The starting design is an antibody Fv, a heavy and a light variable domain, with no reliably defined position on its target. That target is a cytochrome c-type biogenesis protein H Ig-like domain-containing protein from unclassified Elusimicrobiota, possibly a single domain of it. All structures and outcomes here are computational predictions, untested by experiment.

Target sequence: MKRSAALAVALIAAASGACDWLTGDFRLTGTIEISPSLQARVPKTNSVLFIIAQNGGGVPVAVHRIVNPEFPATFKMSPEDLLVPGIRRRERLNVIALLNAHGNLGAPLPGDLEGRDEETVYPGDRGVRLRLNTAH

Starting design: VH: QVQLQQSGPRLVRPSQTLSLTCAISGDSINDIADGWSWIRQSPSRGLEWLGRTYYFMKWSNDYAVSVKSRITVNPDTSRNQFTLQLNSVTPEDTALYYCAREKRKSGEIDIWGQGTLVTVSS VL: QSALTQPASVSGSPGQSITISCTGTSSDGFLILFVSWYQQHPDKAPKVLLYEVNKRASGVSSRFSGSKSGNTASLTISGLQAEDQADYHCSSVTSNNLIVFGGGTKLTVL

Computed backbone of the complex, before any changes:
Amino acid sequence: MKRSAALAVALIAAASGACDWLTGDFRLTGTIEISPSLQARVPKTNSVLFIIAQNGGGVPVAVHRIVNPEFPATFKMSPEDLLVPGIRRRERLNVIALLNAHGNLGAPLPGDLEGRDEETVYPGDRGVRLRLNTAH
Amino acid sequence: QVQLQQSGPRLVRPSQTLSLTCAISGDSINDIADGWSWIRQSPSRGLEWLGRTYYFMKWSNDYAVSVKSRITVNPDTSRNQFTLQLNSVTPEDTALYYCAREKRKSGEIDIWGQGTLVTVSS
Amino acid sequence: QSALTQPASVSGSPGQSITISCTGTSSDGFLILFVSWYQQHPDKAPKVLLYEVNKRASGVSSRFSGSKSGNTASLTISGLQAEDQADYHCSSVTSNNLIVFGGGTKLTVL
């Protein structure tokens, strides 16, 4: 099953109705590929691959960074990657991958590569796949 | 070492816009770990969080429901500052106003400005 | 009212321990997971004491400790001292990532 609907929660949170929340167990794993047509645009050194999870409102809730990635690049997002105190166990997520040569998150610059997953994923999902297929 | 310095008018007439500025030293306003907030304090309501601006890929805002229709918090990255605008004020907006840095992941407000007492009266 | 409820006042004598409660009134339960505590002396801005329920901010005495049970977070001040006389505020984060404060507690050192 690709989607996790874990109903079990840490005992610390269970008595207060917090069983729908992840604060220490967030995980998302997958692989980032690159379109063959963009392979020559990948910087040979000094590149940073960002994997960003957004919720249904487009709010980034987690970010993971890989320096000088080799493609296909595997990733594991964990609680250290969270940008918010916690997320719902069934939080609807969309994943974005950005590859750039400057190491900064901001408005895309010329030469930045991007891939977006149009399919919704959930915390705990494994085998998320994205393809860098857009050049800025 | 991080300091927040507030400025702005202390007297505002009803129906006008309350505007305050917070200058940041020792930190960058566009650090993704941080949010930049306004909080007010009055005897009748205690501490009241009003809203924030924060940067991740773009500038975004979150506002308290009680003021959402009247509030704007704006960053000014060139001056390393952020501002509060509260429209259509009434005497109930009289309060001591603080700007603050919040840590987005852990939820605390770890740096506070000195406070500006704003009186709304005719 | 506030989504976080604190007693209006508490008192204690020097050397004693006192506890200030902060109880969530929201049905979603998220509020109690990320409680912070602030000390505010007269005419001063609040100063963070604790965050994430029980983590002390830099430079805060180990006399200040935090805990939670059920839907209530608690601040405990041990070895009460005259300079502990102040207002104490709790805050937390809603499930929409908004910050809310409790009503505040005035601590009197007798």

Binder residues are prefixed H: (heavy) or L: (light) and numbered sequentially along each chain; unprefixed residues belong to the target. Each step modifies the incumbent, the best design so far, and is compared with it.

## Step 1: CDR-H3 and CDR-L1

H:Arg104→Ile with L:Gly29→Tyr is computed to be unfavorable. The pair removes a positive charge and adds hydrophobic bulk, but neither design adopts a dependable pose, so contacts cannot explain the result. The starting design remains the incumbent.

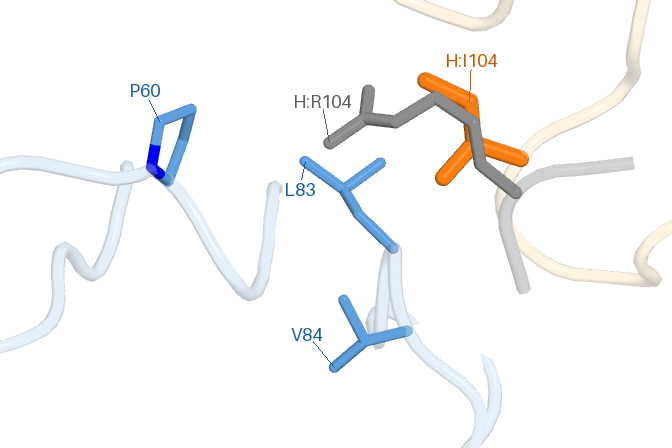
H:Arg104→Ile, with the old side chain in gray, the new one in orange, and target Pro60, Leu83 and Val84 in blue. These views use one predicted model apiece and draw its polar contacts as dashes; some don't hold up in repeat predictions, and the text doesn't count them.

## Step 2: CDR-H3 and CDR-L1

H:Arg104→Tyr, H:Lys105→Ile and L:Leu33→Val together are predicted to diminish binding. Two long cationic side chains become neutral and a leucine is shortened. Placement stays uncertain, and the substitutions are dropped.

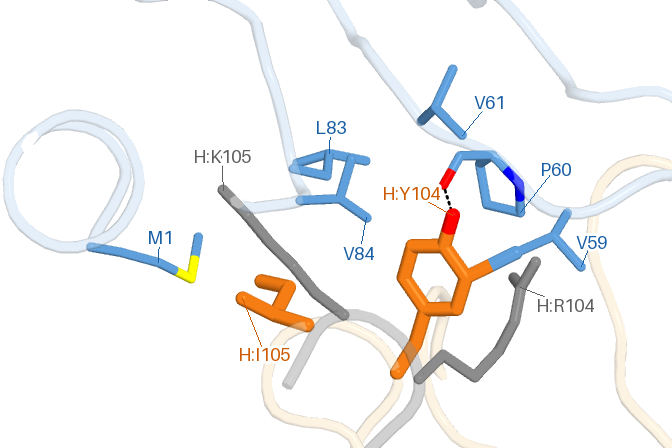
H:Arg104→Tyr and H:Lys105→Ile with target Val59, Pro60, Val61, Leu83 and Val84, the old binder superposed on the new pose.

## Step 3: CDR-H1, CDR-H3 and CDR-L1

The variant carrying H:Ile32→Val, H:Lys105→Thr and L:Phe30→Tyr is expected to be a weaker binder. Losing the lysine is the largest chemical change, but with no defined interface, the two conservative substitutions cannot be ruled out as causes.

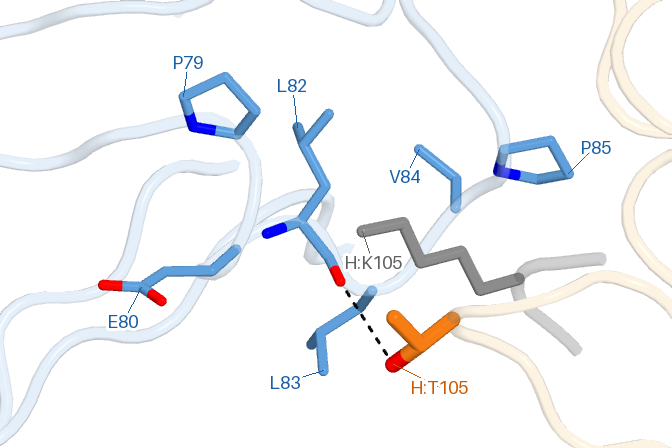
H:Lys105→Thr with target Pro79, Glu80 and Leu82 through Pro85.

## Step 4: CDR-L1

Combining L:Phe30→Trp with L:Leu33→Lys is predicted to destabilize the complex. The loop gains a larger ring and a charge, yet the Fv still finds no settled orientation. The incumbent stands.

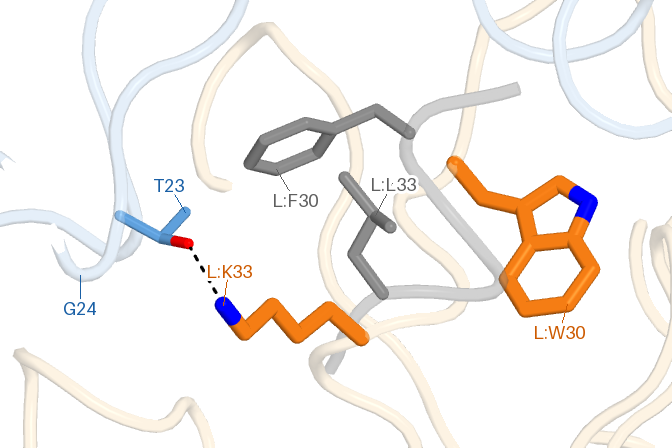
L:Phe30→Trp and L:Leu33→Lys with target Thr23 and Gly24, the old binder overlaid on the new pose.

## Step 5: CDR-L1

On its own, L:Phe34→Leu is computed to be unfavorable. It keeps the position hydrophobic while removing the aromatic ring. Both poses are too doubtful to show why this matters, and the substitution is not retained.

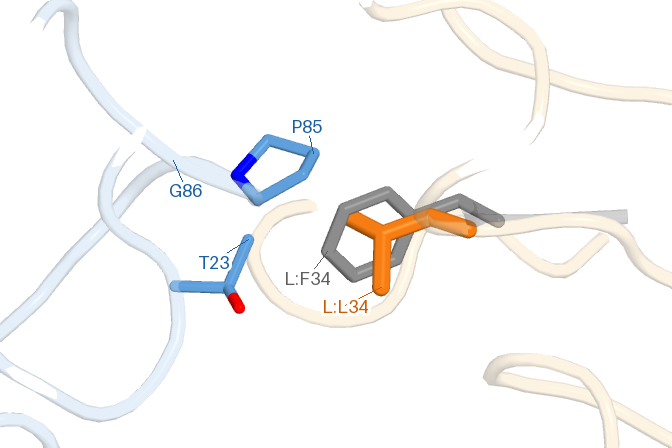
L:Phe34→Leu with target Thr23, Pro85 and Gly86.

## Step 6: CDR-H2 and CDR-L1

H:Met57→Ser and L:Gly29→Ser are jointly predicted to diminish binding. One serine removes nonpolar surface and the other restricts a flexible backbone, but no trustworthy contacts distinguish their effects.

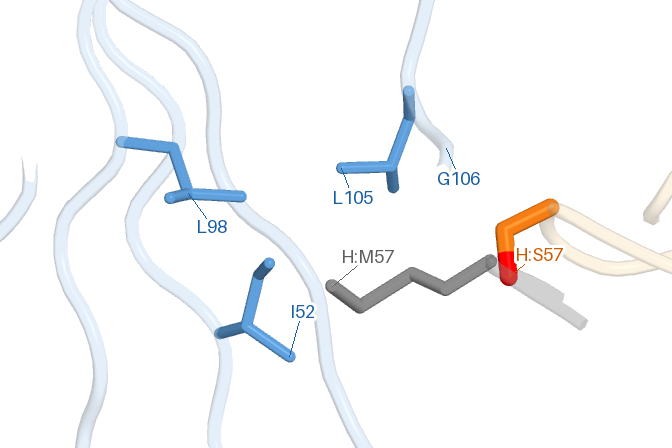
H:Met57→Ser with target Ile52, Leu98, Leu105 and Gly106.

## Step 7: CDR-L3

With L:Ser95→Phe, the Fv is expected to be a weaker binder. A bulky aromatic in place of a small polar residue does not anchor it, and serine stays.

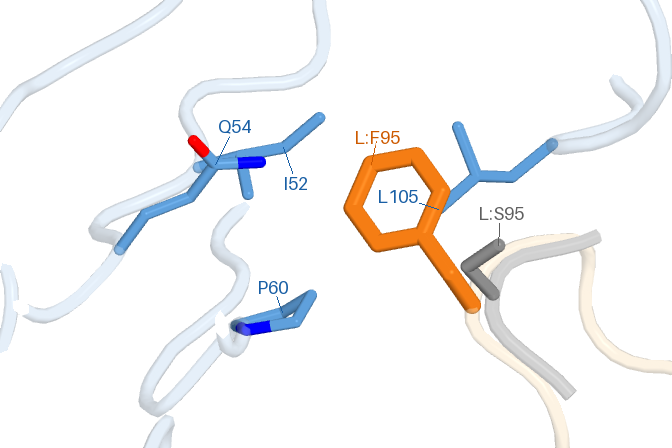
L:Ser95→Phe with target Ile52, Gln54, Pro60 and Leu105, the old binder superposed on the new pose.

## Step 8: CDR-L1

L:Gly29→Pro is predicted to destabilize the complex, again without interpretable contacts. Tyrosine and serine here also appear in unfavorable variants, so the loop may need the flexibility of glycine, although only proline is tested alone.

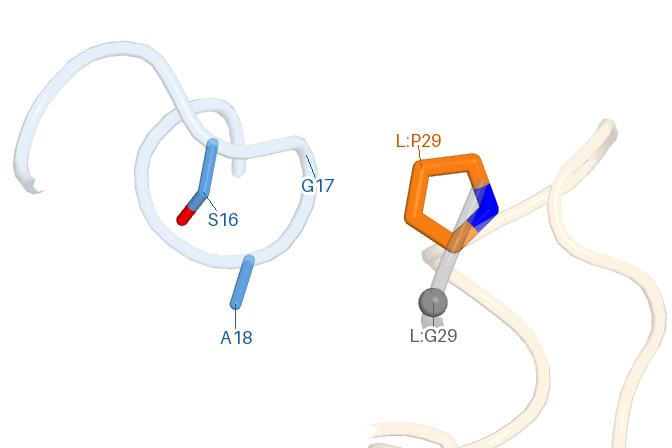
L:Gly29→Pro with target Ser16, Gly17 and Ala18.

## Step 9: CDR-H2

The pairing of H:Tyr55→Gln with H:Met57→Val is computed to be unfavorable. The loop loses a ring and a long, pliable side chain, plausibly leaving less surface for packing, though the binding mode is unresolved.

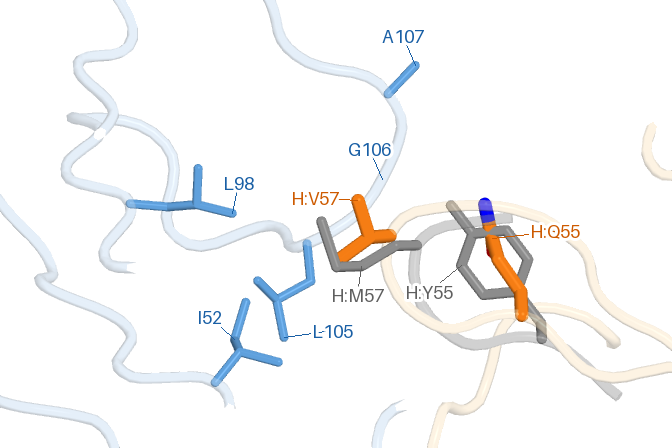
H:Tyr55→Gln and H:Met57→Val with target Ile52, Leu98 and Leu105 through Ala107.

## Step 10: CDR-H3 and CDR-L1

Introducing H:Lys105→Phe and L:Phe30→Asp is predicted to diminish binding. One site trades charge for a ring and the other does the reverse. No credible pose emerges to explain the loss, and the starting design is still the incumbent.

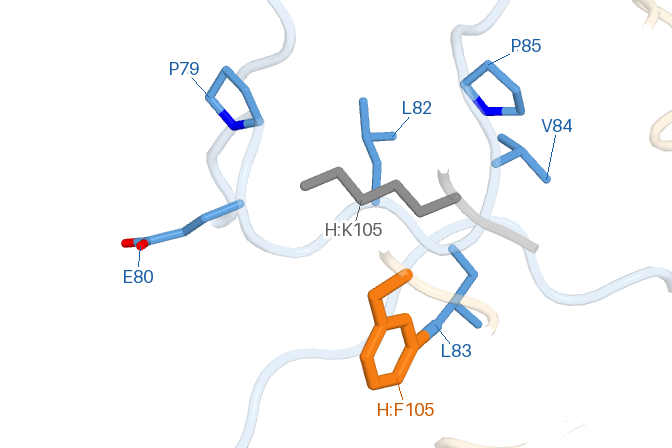
H:Lys105→Phe with target Pro79, Glu80 and Leu82 through Pro85.

## Step 11: CDR-H1 and CDR-H3

H:Ala33→Leu with H:Gly107→Ala is predicted to stabilize the complex. The Fv now takes a defined position, with H:Leu33 grazing target Leu83 and H:Ala107 lightly meeting Pro85. Both add nonpolar surface beside a hydrophobic target loop, and alanine may also stiffen CDR-H3. Such marginal contacts hardly explain the gain, and neither substitution can be credited alone. Both enter the new incumbent.

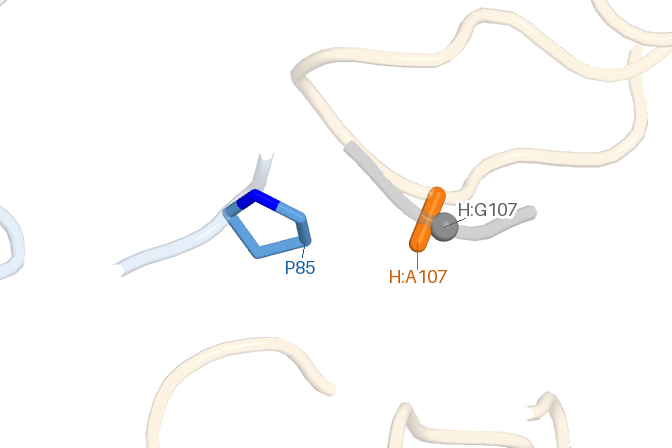
H:Gly107→Ala with target Pro85.

## Step 12: CDR-H1, CDR-H2 and CDR-L1

The design bearing H:Ile32→Val, H:Phe56→Leu and L:Asp28→Ser is expected to be a far weaker binder. In the incumbent, H:Phe56 rests against a hydrophobic patch of target Ile52, Pro60, Val63, Leu83 and Leu105, whereas H:Ile32 has no persistent contact and L:Asp28 only brushes Ser16. After substitution, the defined pose is lost. A likely inference is that leucine cannot cover the patch as the broad ring does, although the other two changes could disturb their loops. All three are discarded.

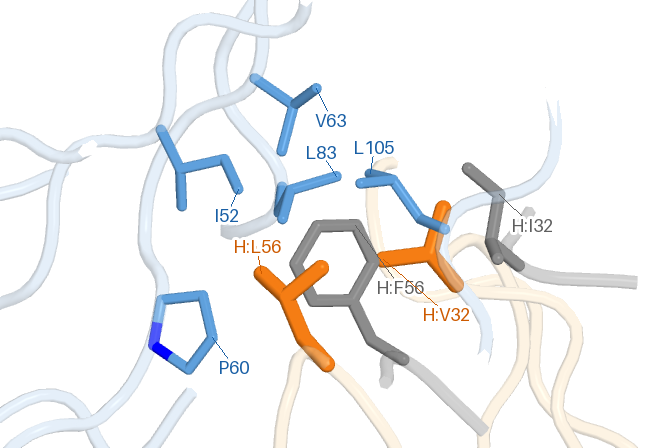
H:Phe56→Leu and H:Ile32→Val with target Ile52, Pro60, Val63, Leu83 and Leu105.

## Step 13: CDR-H1, CDR-L1 and CDR-L3

Together, H:Asp31→Phe, L:Phe34→Leu and L:Asn97→Tyr are predicted to boost binding greatly. Where L:Asn97 only skims target Val84 and Pro85, L:Tyr97 lies against both, reaches Val59 and hydrogen-bonds to the Gly86 backbone. Tyrosine suits such a site, offering a ring to nonpolar side chains and a hydroxyl for exposed backbone.

L:Leu34 keeps the Pro85 contact but loses that with Thr23, while position H:31 makes no consistent contact before or after. Elsewhere, H:Met57 gains packing against Gly106, and H:Lys105 against Leu82. The contacts suggest tyrosine as the main contributor, as does the unfavorable result for L:Phe34→Leu in the starting background, but no variant isolates it. All three are carried forward.

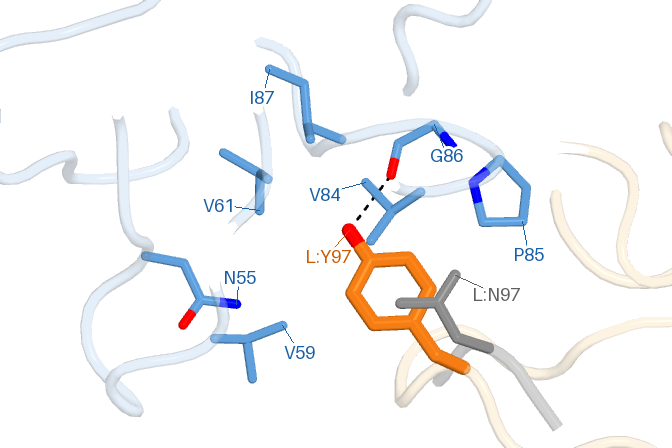
L:Asn97→Tyr with target residues including Val59, Val84, Pro85 and Gly86.

## Step 14: CDR-L1

L:Leu34→Val is computed to be favorable. Valine sits against target Pro85 as leucine does, and the new contacts arise elsewhere: L:Leu33 meets Thr23, and H:Arg104 hydrogen-bonds to the Pro60 backbone. The compact side chain may let neighboring loops settle closer in this pose, although step 5 shows that shrinking this residue does not always help. Valine is kept.

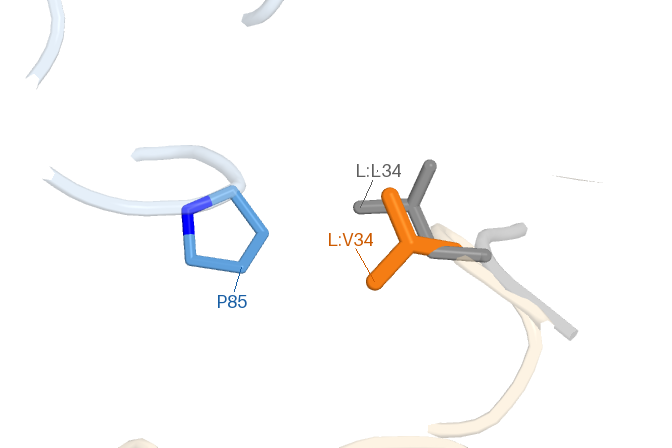
L:Leu34→Val with target Pro85.

## The resulting design and the target's preferences

The best design overall is that of step 14, carrying H:Asp31→Phe, H:Ala33→Leu, H:Gly107→Ala, L:Phe34→Val and L:Asn97→Tyr. Its interface is confidently modelled, and it is expected to be a far stronger binder than the starting design.

Final design: VH: QVQLQQSGPRLVRPSQTLSLTCAISGDSINFILDGWSWIRQSPSRGLEWLGRTYYFMKWSNDYAVSVKSRITVNPDTSRNQFTLQLNSVTPEDTALYYCAREKRKSAEIDIWGQGTLVTVSS VL: QSALTQPASVSGSPGQSITISCTGTSSDGFLILVVSWYQQHPDKAPKVLLYEVNKRASGVSSRFSGSKSGNTASLTISGLQAEDQADYHCSSVTSNYLIVFGGGTKLTVL

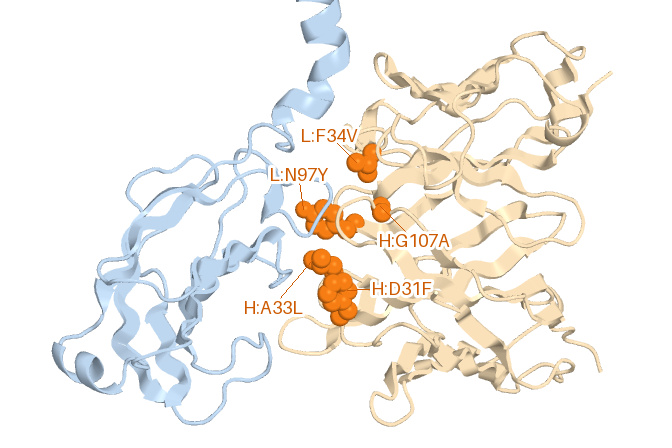
The whole final complex, with the target pale blue, the binder pale orange and side chains that differ from the start as orange spheres.

The predictions favor a largely hydrophobic interface supplemented by hydrogen bonds to the target backbone. In CDR-H2, they favor an aromatic ring at H:56 on the patch around Ile52 and Leu83, and a long nonpolar residue at H:57 against Leu98 and Leu105. H:Tyr54 and H:Tyr55 extend this surface to Pro60 and Gly106, respectively. In CDR-H3, long hydrogen-bond donors appear preferred: H:Arg104 engages the Pro60 backbone, and H:Lys105 engages that of Pro79 while lying against Leu82.

In the light chain, the predictions favor tyrosine at L:97 along Val84 to Gly86 and, in that setting, a compact hydrophobic residue at L:34 against Pro85. L:Phe30 covers Trp21 and Gly86, L:Leu33 meets Thr23, and the small L:Ser95 adjoins Trp21.

Single substitutions in the starting design argue against proline at L:29 and phenylalanine at L:95. Combined substitutions argue, less directly, against shrinking H:Phe56 or H:Met57, replacing H:Arg104 or H:Lys105 with hydrophobic residues, and placing charges at L:30 or L:33.